Designing a nanobody against an HdeA/HdeB family protein

A tryptophan on a helix lies at the heart of the site considered here, on an HdeA/HdeB family protein from Thalassovita. All structures and outcomes below are computed predictions, and none comes from an experiment.

Target sequence: MIRALTRALTIAALVTAAPALAETAQERQQRCGIQTGIVQQAVTLRAGRKSQKGATRRILRSDAIAGTKYERNVDILVQWVYGLPQDQLTDDTVTTFEAACNDYKQ

Starting nanobody sequence: QVQLVETGGGLVQPGGSLRLSCTASGFSSGGVSPTWYRQAPGKQRELVAVIGGSGSSTNYTDSVRGRFTISRDNTKNMVYLQMNSLKPEDTAVYYCNVFANVSWGQGTQVTVSS

This is the structural model for those sequences.
């Protein structure tokens, strides 16, 4: 009886950790446009007295979000908008969010 | 660049108090409403407290209302969470956020246990 010792070369895939590529200005504008769109929709839905869960589902199904990497942002941004004090539920909050987003470089 | 550093967590007994701090370089003034979130083991991250950009308005999730107080010091770019009457249910990693989920710090662990 001959035991065939197959050396399984576990090729540890060298995940060469490529340095994370910096976000370009165009990529940042796209990200901030989409994330601000989530915030704007949440503001509108809360002002229209939609529940937080209902707003989350509606935004997740929207054409801008469904199937995109931005689905993971929806719950947290909707939580934030629905947690805002009532006097902060304004267009100024949306424009301030967009300005802050464009200044935040990933 | 915005960088977020949460501090002040630790182990406390039920009924104890902790004060969390958040330093945010590049912290937006005025219009962005700083927020504390927490994440308990096996649970989704949840909003805890929000303070309005102008500084006077606050809001809290129901389970912490009356026990926790969010505050800010814009001259030091600091956001605080005073936590009183702590319960085992408050055990979580606590995160601050000044841009509503575009980036997260490491958080600070709060453990409430006998």
């Amino acid at each position: 009886m001959i035991r065939a010792l197959t050396r399984a070369l576990t090729i540890a895939a060298l995940v060469t950790a490529a340095p994370a590529l910096a976000e370009t200005a165009q990529e940042r504008q796209q990200r901030c446009g989409i994330q601000t769109g989530i915030v704007q929709q949440a503001v509108t839905l809360r002002a229209g007295r939609k529940s937080q869960k209902g707003a989350t589902r509606r935004i997740l199904r929207s054409d801008a979000i469904a199937g995109t990497k931005y689905e993971r942002n929806v719950d947290i941004l909707v939580q934030w908008v629905y947690g805002l004090p009532q006097d902060q539920l304004t267009d100024d909050t949306v424009t301030t969010f967009e300005a802050a987003c464009n200044d935040y470089k990933q | 660049q915005v960088q977020l550093v949460e501090t002040g967590g630790g182990l406390v007994q039920p009924g104890g108090s902790l004060r969390l701090s958040c330093t945010a370089s590049g912290f937006s003034s005025g219009g962005v409403s700083p927020t504390w979130y927490r994440q308990a083991p096996g649970k989704q991250r949840e909003l805890v407290a929000v303070i309005g950009g102008s500084g006077s308005s606050t809001n809290y999730t129901d389970s912490v209302r009356g026990r926790f107080t969010i505050s800010r010091d814009n001259t030091k770019n600091m956001v605080y969470l005073q936590m009183n009457s702590l319960k085992p249910e408050d055990t979580a990693v606590y995160y601050c956020n000044v841009f509503a989920n575009v980036s997260w710090g490491q958080g600070t662990q709060v453990t409430v246990s006998s």

Numbering runs sequentially along each chain, without an antibody scheme. At the start, target Trp80 meets binder Ser33 and Thr35 of the CDR1 loop and Ala100 of CDR3. CDR2 lies around target Pro85, while the framework reaches target Ile76 and Gln79. Each candidate is compared with the parent sequence, the best design so far, and only mutations from an improved candidate carry forward.

Does Val102→Asp in CDR3 hurt or help binding?

Result: It hurts predicted binding. Binder Val102 only grazes target Gln35 and Gln106, whereas the aspartate lies against target Arg72 and forms a salt bridge with it. Binder Ser103, however, loses its hydrogen bond to target Tyr104. The new charge pair apparently does not repay the costs of the change.

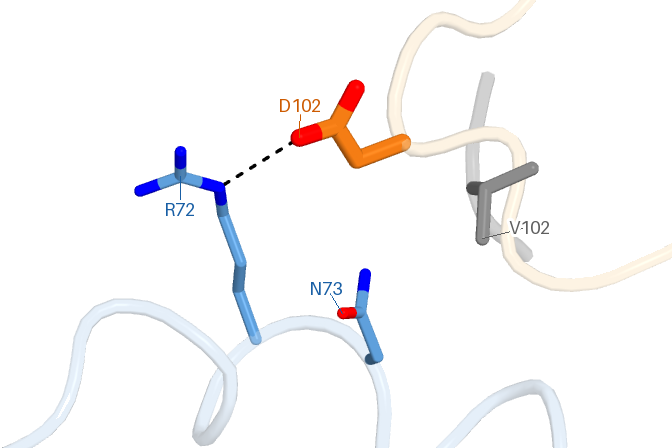
Val102→Asp near target Arg72 and Asn73, with the old side chain gray, the new one orange and target residues blue. These views use one predicted model apiece and draw its polar contacts as dashes; the discussion ignores those that don't recur across predictions.

Do Gly31→Tyr in CDR1 and Val102→Asn in CDR3 strengthen the binder's hold?

Result: Yes, predicted binding strengthens, and this candidate becomes the parent sequence. Asn102 hydrogen-bonds to the backbone of target Arg72 and rests against Ile76. Gly31 brushes target Thr96, while Tyr31 finds no lasting contact. Binder Phe27 gains contact with target Tyr104, and binder Val32 with target Trp80 and Thr96, although binder Leu47 loses its backbone hydrogen bond to target Gln79. Neither mutation can be credited alone.

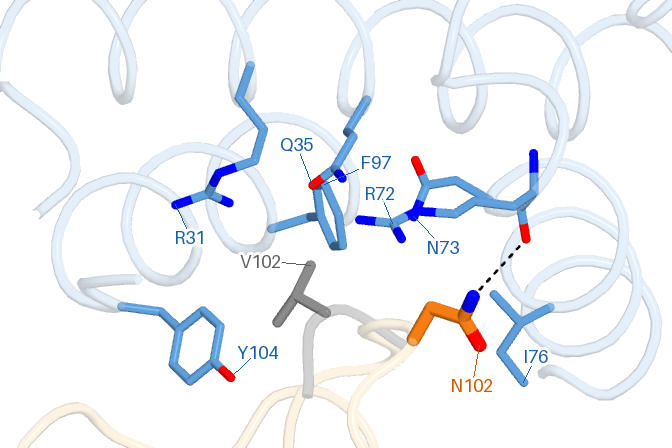
Val102→Asn with nearby target residues, including Arg72, Asn73 and Ile76.

Could Ser33→Val in CDR1 and Ser57→Tyr in CDR2 boost affinity?

Result: No, predicted affinity falls sharply. In the parent sequence, Ser33 hydrogen-bonds to target Trp80 and Gln88, and Ser57 touches target Pro85 and hydrogen-bonds to Asp87. The candidate docks differently, with Val33 on target Ala100 and Tyr57 against target Thr96, Ala99, Ala100 and Asp103. One or both serines may help set the original orientation.

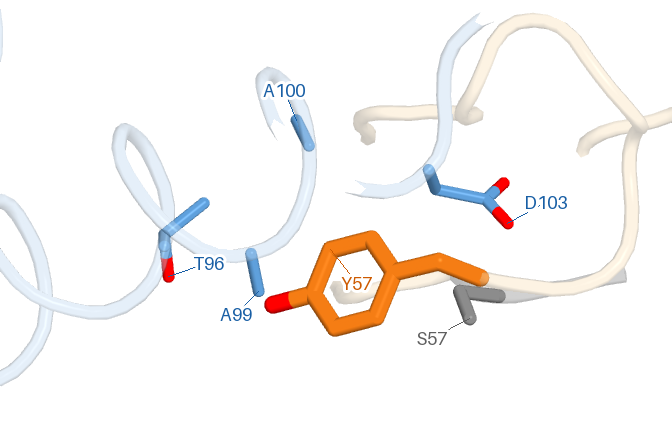
Ser57→Tyr with target Thr96, Ala99, Ala100 and Asp103.

Is a candidate with Ser29→Leu in CDR1 and Phe99→Glu in CDR3 better than, worse than or the same as the parent sequence?

Result: It is predicted to be far worse. Ser29 hydrogen-bonds to target Asp103, and Phe99 sits among target Phe97, Ala100, Cys101 and Tyr104. The candidate cannot be placed reliably, so its contacts are unknown. Burying a charge in that largely nonpolar patch is plausibly costly, though the leucine may also contribute.

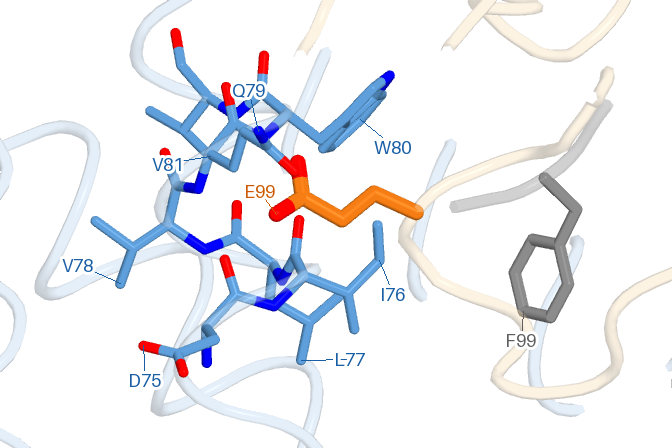
Phe99→Glu laid onto the parent sequence's pose, with target residues Asp75 through Val81.

If Phe99→Leu is introduced in CDR3, does binding go down?

Result: No, predicted binding goes up greatly, and Leu99 joins the parent sequence. Like the phenylalanine, it nestles against target Phe97, Ala100, Cys101 and Tyr104, while binder Asn102 loses its contact with target Ile76. The contacts alone do not explain the gain. A smaller, branched side chain may fit this patch more comfortably than a rigid ring while keeping it nonpolar.

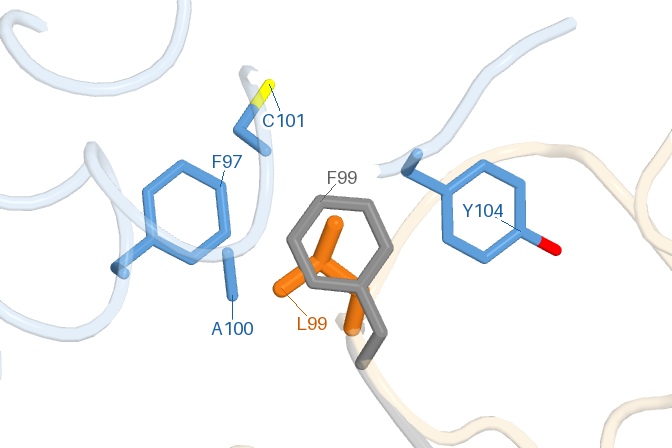
Phe99→Leu with target Phe97, Ala100, Cys101 and Tyr104.

Does Ser33→Asn in CDR1 compromise binding relative to the parent sequence?

Result: Yes, predicted binding suffers badly. The asparagine still touches target Trp80 but lacks the serine's backbone hydrogen bond to it, and binder Val32 loses contact with target Phe97. A larger side chain may displace the loop, which would explain how a side-chain change breaks a bond made by the backbone.

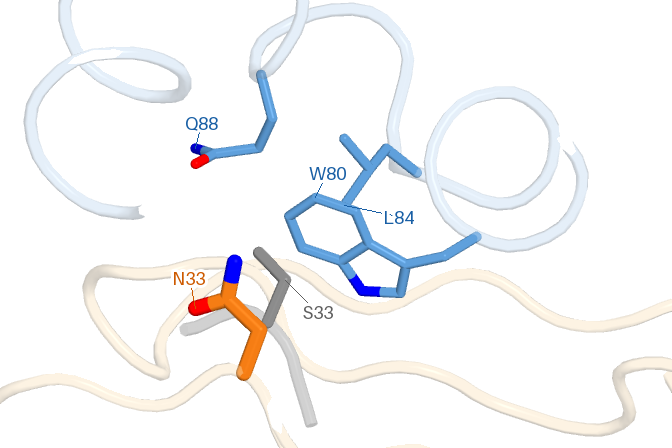
Ser33→Asn with target Trp80, Leu84 and Gln88.

Does Thr35→Asn in CDR1 help or hurt binding?

Result: It hurts predicted binding severely. Thr35 hydrogen-bonds to target Trp80, and with asparagine no dependable arrangement of the complex emerges. Asparagine can also form hydrogen bonds, so the reach and shape of threonine probably matter beyond its polarity.

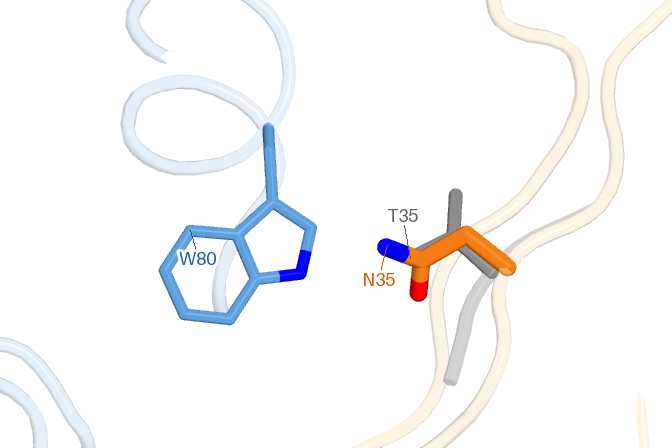
Thr35→Asn with target Trp80.

Does Asn102→Leu in CDR3 tighten the binder's grip?

Result: No, the predicted grip is much weaker. The hydrogen bond to the backbone of target Arg72 disappears, and the leucine settles against target Tyr104, which binder Asn101 no longer contacts. A hydrocarbon side chain cannot hydrogen-bond, so the loop may be losing a tether.

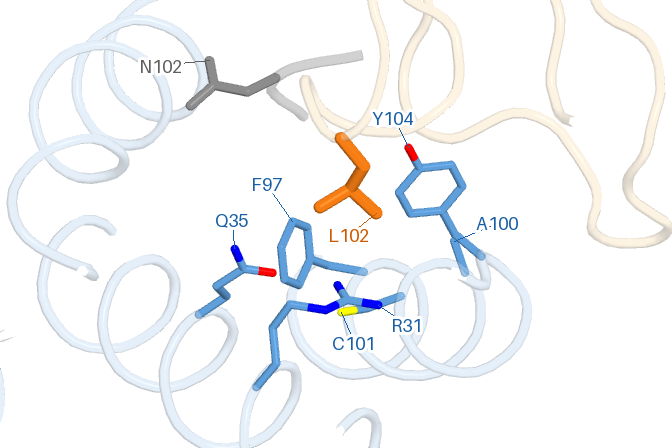
Asn102→Leu with target residues including Phe97, Ala100, Cys101 and Tyr104.

Could Ser103→Thr in CDR3 raise affinity?

Result: No, it is expected to reduce affinity greatly. Ser103 rests against target Tyr104, but the threonine hardly reaches it. Binder Asn101 also loses that tyrosine, although binder Ser29 gains contact with target Ala100. The hydroxyl is retained, so the added methyl group may be disturbing how the loop lies.

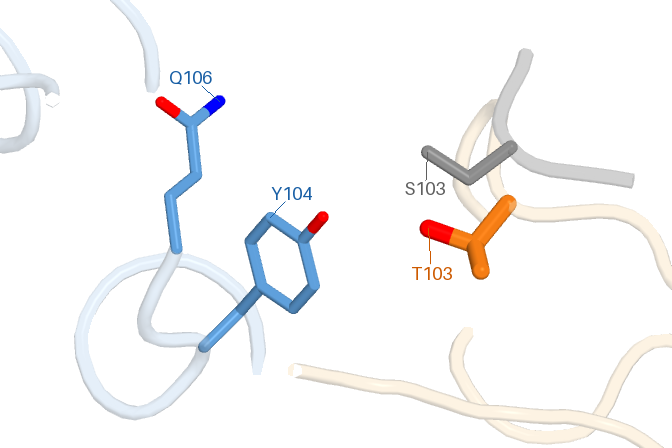
Ser103→Thr with target Tyr104 and Gln106.

With Ser29→Asp in CDR1 and Asn102→Val in CDR3, is binding better, worse or the same?

Result: Predicted binding is far worse. Where Ser29 hydrogen-bonds to target Asp103, Asp29 brings a like charge close to it. Val102 trades the bond to the backbone of target Arg72 for contact with target Tyr104, and binder Val32 loses target Phe97. Repulsion and the missing tether are both plausible causes, and this candidate cannot separate them.

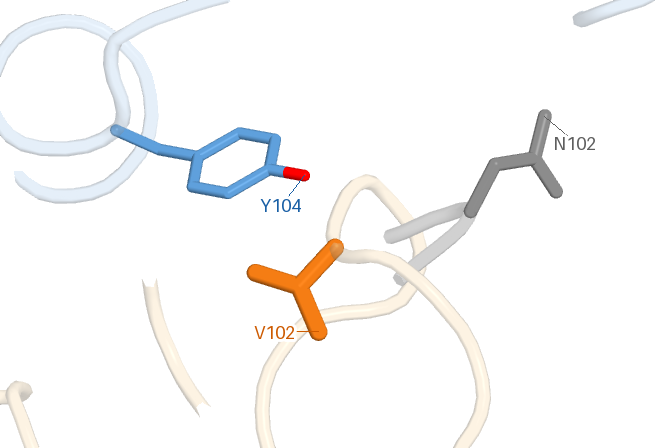
Asn102→Val with target Tyr104.

If Ser29→Lys in CDR1 and Ala100→Met in CDR3 are introduced, does binding drop?

Result: Yes, predicted binding drops steeply. Lys29 touches target Asp103 with neither the serine's hydrogen bond nor a salt bridge. Met100 contacts target Trp80, as the alanine does. In the framework, binder Tyr37 and Leu47 lose target Ile76 and Gly83 respectively, and binder Arg45 loses its backbone hydrogen bond to target Gln79. Either longer side chain could be nudging the framework away.

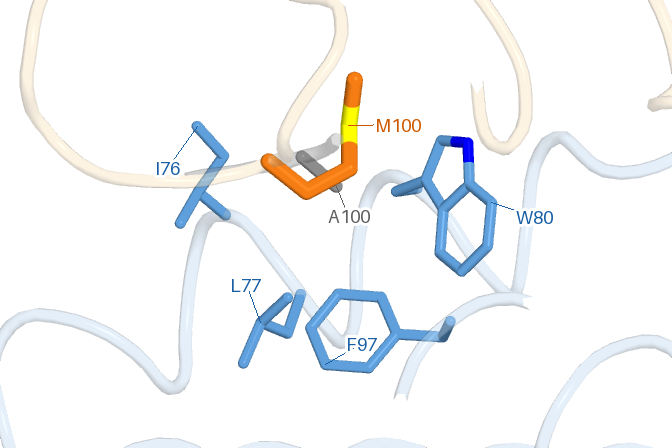
Ala100→Met with target Ile76, Leu77, Trp80 and Phe97.

Does Asn101→Gly in CDR3 compromise binding?

Result: Yes, modelled binding is far poorer. Asn101 lies against target Tyr104, whereas the glycine only skims target Ile76. Binder Asn102 exchanges its bond to the backbone of target Arg72 for hydrogen bonds to target Arg31 and Gln35, and binder Ser29 picks up target Ala100. Glycine's flexibility may let the loop rearrange unfavorably despite these new contacts.

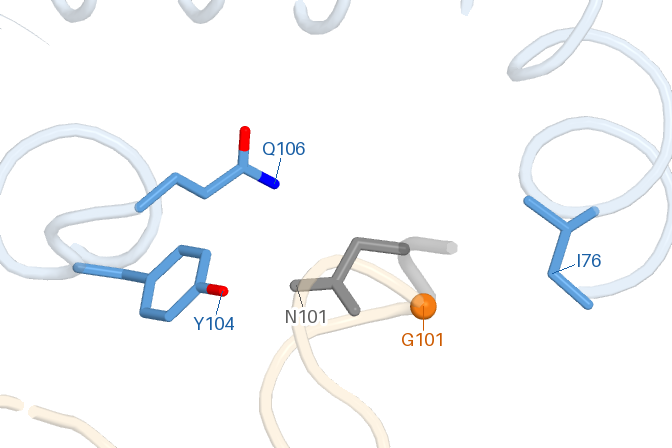
Asn101→Gly with target Ile76, Tyr104 and Gln106.

Do Asn102→Leu and Ser103→Ala, both in CDR3, hurt or help binding?

Result: They hurt predicted binding greatly. Leu102 leaves target Arg72 for Phe97, Ala100, Cys101 and Tyr104, making a backbone hydrogen bond to the tyrosine, which binder Ala103 still touches. Despite some other new contacts, binder Ser33 loses its backbone bond to target Trp80, and binder Val32 and Tyr37 lose target Phe97 and Gln79 respectively. The leucine's packing seems to come at the expense of the wider interface.

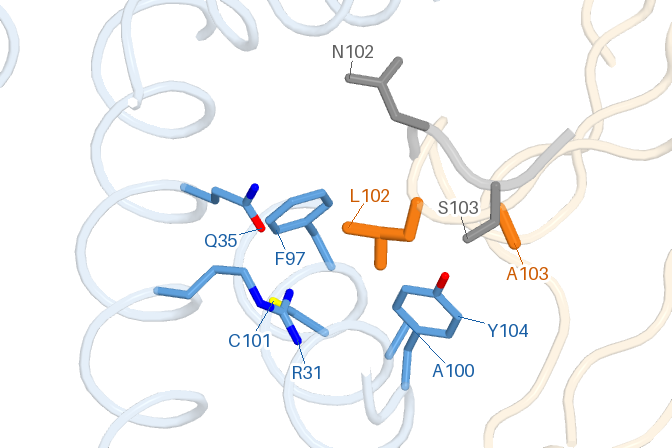
Asn102→Leu and Ser103→Ala with target residues including Phe97, Ala100, Cys101 and Tyr104.

Do Thr35→Ser in CDR1 and Leu99→Phe in CDR3 strengthen binding?

Result: No, computed binding becomes much weaker. Ser35 keeps a hydroxyl yet scarcely touches target Trp80, losing the threonine's hydrogen bond. Phe99 covers the same patch as the leucine, but binder Asn101 loses target Tyr104, and binder Asn102 swaps its bond to target Arg72 for contact with Ile76. The earlier comparison at position 99 favors leucine, so the serine's share of the loss is uncertain.

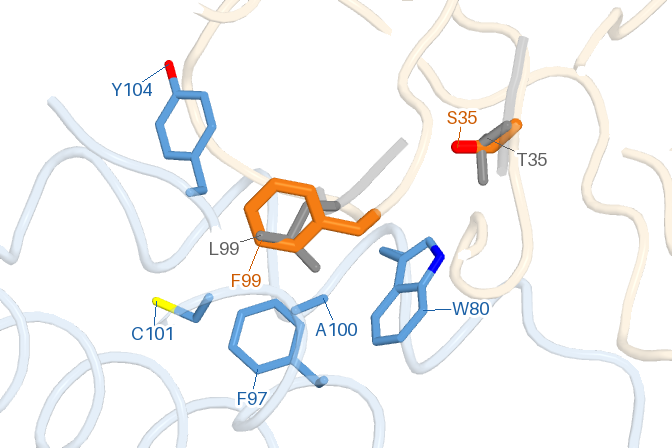
Leu99→Phe and Thr35→Ser with target Trp80, Phe97, Ala100, Cys101 and Tyr104.

Could Val32→Thr in CDR1 and Thr58→Tyr in CDR2 boost affinity?

Result: No, expected affinity is far lower. Val32 fits against target Trp80, Thr96 and Phe97, while the similarly shaped but polar threonine holds no stable contact. Position 58 only brushes target Pro85 with either residue. Binder Ser29 loses its bond to target Asp103 and binder Val50 loses target Pro85, though binder Ala100 gains target Leu77. The contacts point toward position 32, but its effect is not isolated.

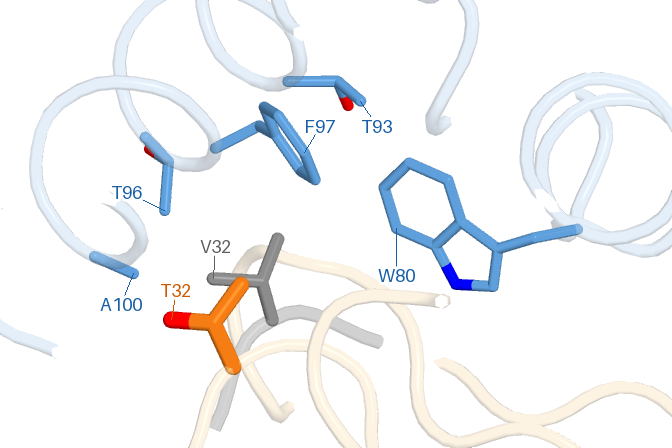
Val32→Thr with target Trp80, Thr93, Thr96, Phe97 and Ala100.

With Ala100→Gly in CDR3, is binding better, worse or unchanged?

Result: It is predicted to be much worse. The alanine sits against target Trp80, whereas the glycine merely grazes target Phe97, Cys101 and Tyr104. Binder Leu99 and the framework gain contacts, but binder Val32 loses target Trp80 and Phe97, and binder Ser29 loses its bond to target Asp103. Alanine's methyl group may both fill space and restrain the loop.

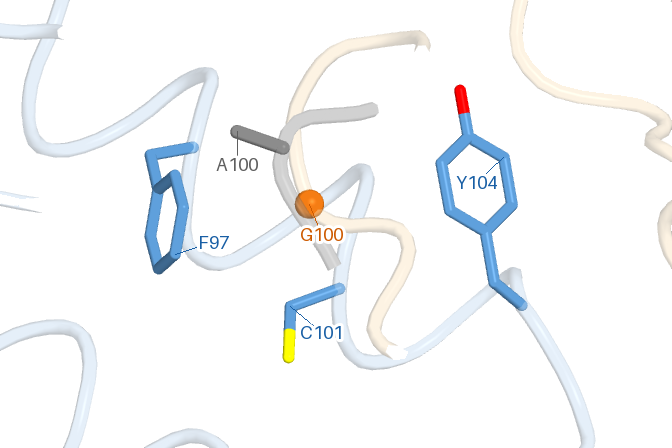
Ala100→Gly with target Phe97, Cys101 and Tyr104.

The best design overall carries Gly31→Tyr, Phe99→Leu and Val102→Asn. It is predicted to bind far better than the starting nanobody, through a confidently modelled interface.

Final sequence: QVQLVETGGGLVQPGGSLRLSCTASGFSSGYVSPTWYRQAPGKQRELVAVIGGSGSSTNYTDSVRGRFTISRDNTKNMVYLQMNSLKPEDTAVYYCNVLANNSWGQGTQVTVSS

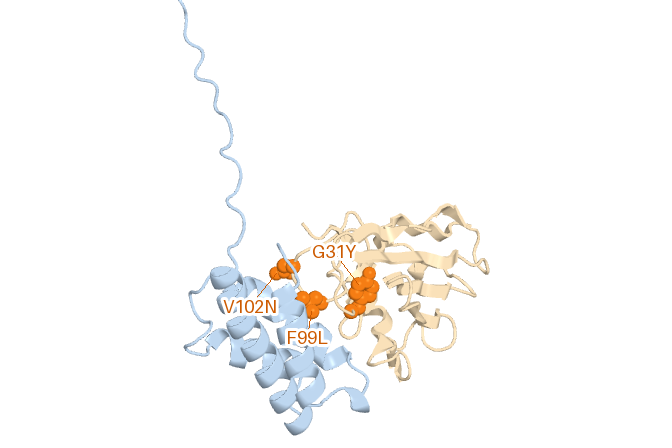
The whole final complex, with the target pale blue, the binder pale orange and side chains that differ from the start as orange spheres.

The predictions favor a binder that surrounds target Trp80 with compact residues: Ser33 and Thr35 for hydrogen bonds, and Ala100 and probably Val32 for nonpolar packing. The target patch of Phe97, Ala100, Cys101 and Tyr104 is best served by leucine among the residues tried at binder position 99. Further along CDR3, the favored arrangement has Asn101 and Ser103 against target Tyr104 and the neutral, polar Asn102 bonded to the backbone of target Arg72. Binder Ser29 and Ser57 offer small hydrogen-bonding partners to target Asp103 and Asp87, although neither is tested alone.

The predictions disfavor aspartate or a hydrophobic residue at binder position 102, glycine at 100 or 101, asparagine at 35, and added bulk at 33 or 103. Paired mutations also caution against charge at 29 or 99. Overall, they favor preserving the fit around target Trp80 and Tyr104 over adding contacts that disturb it.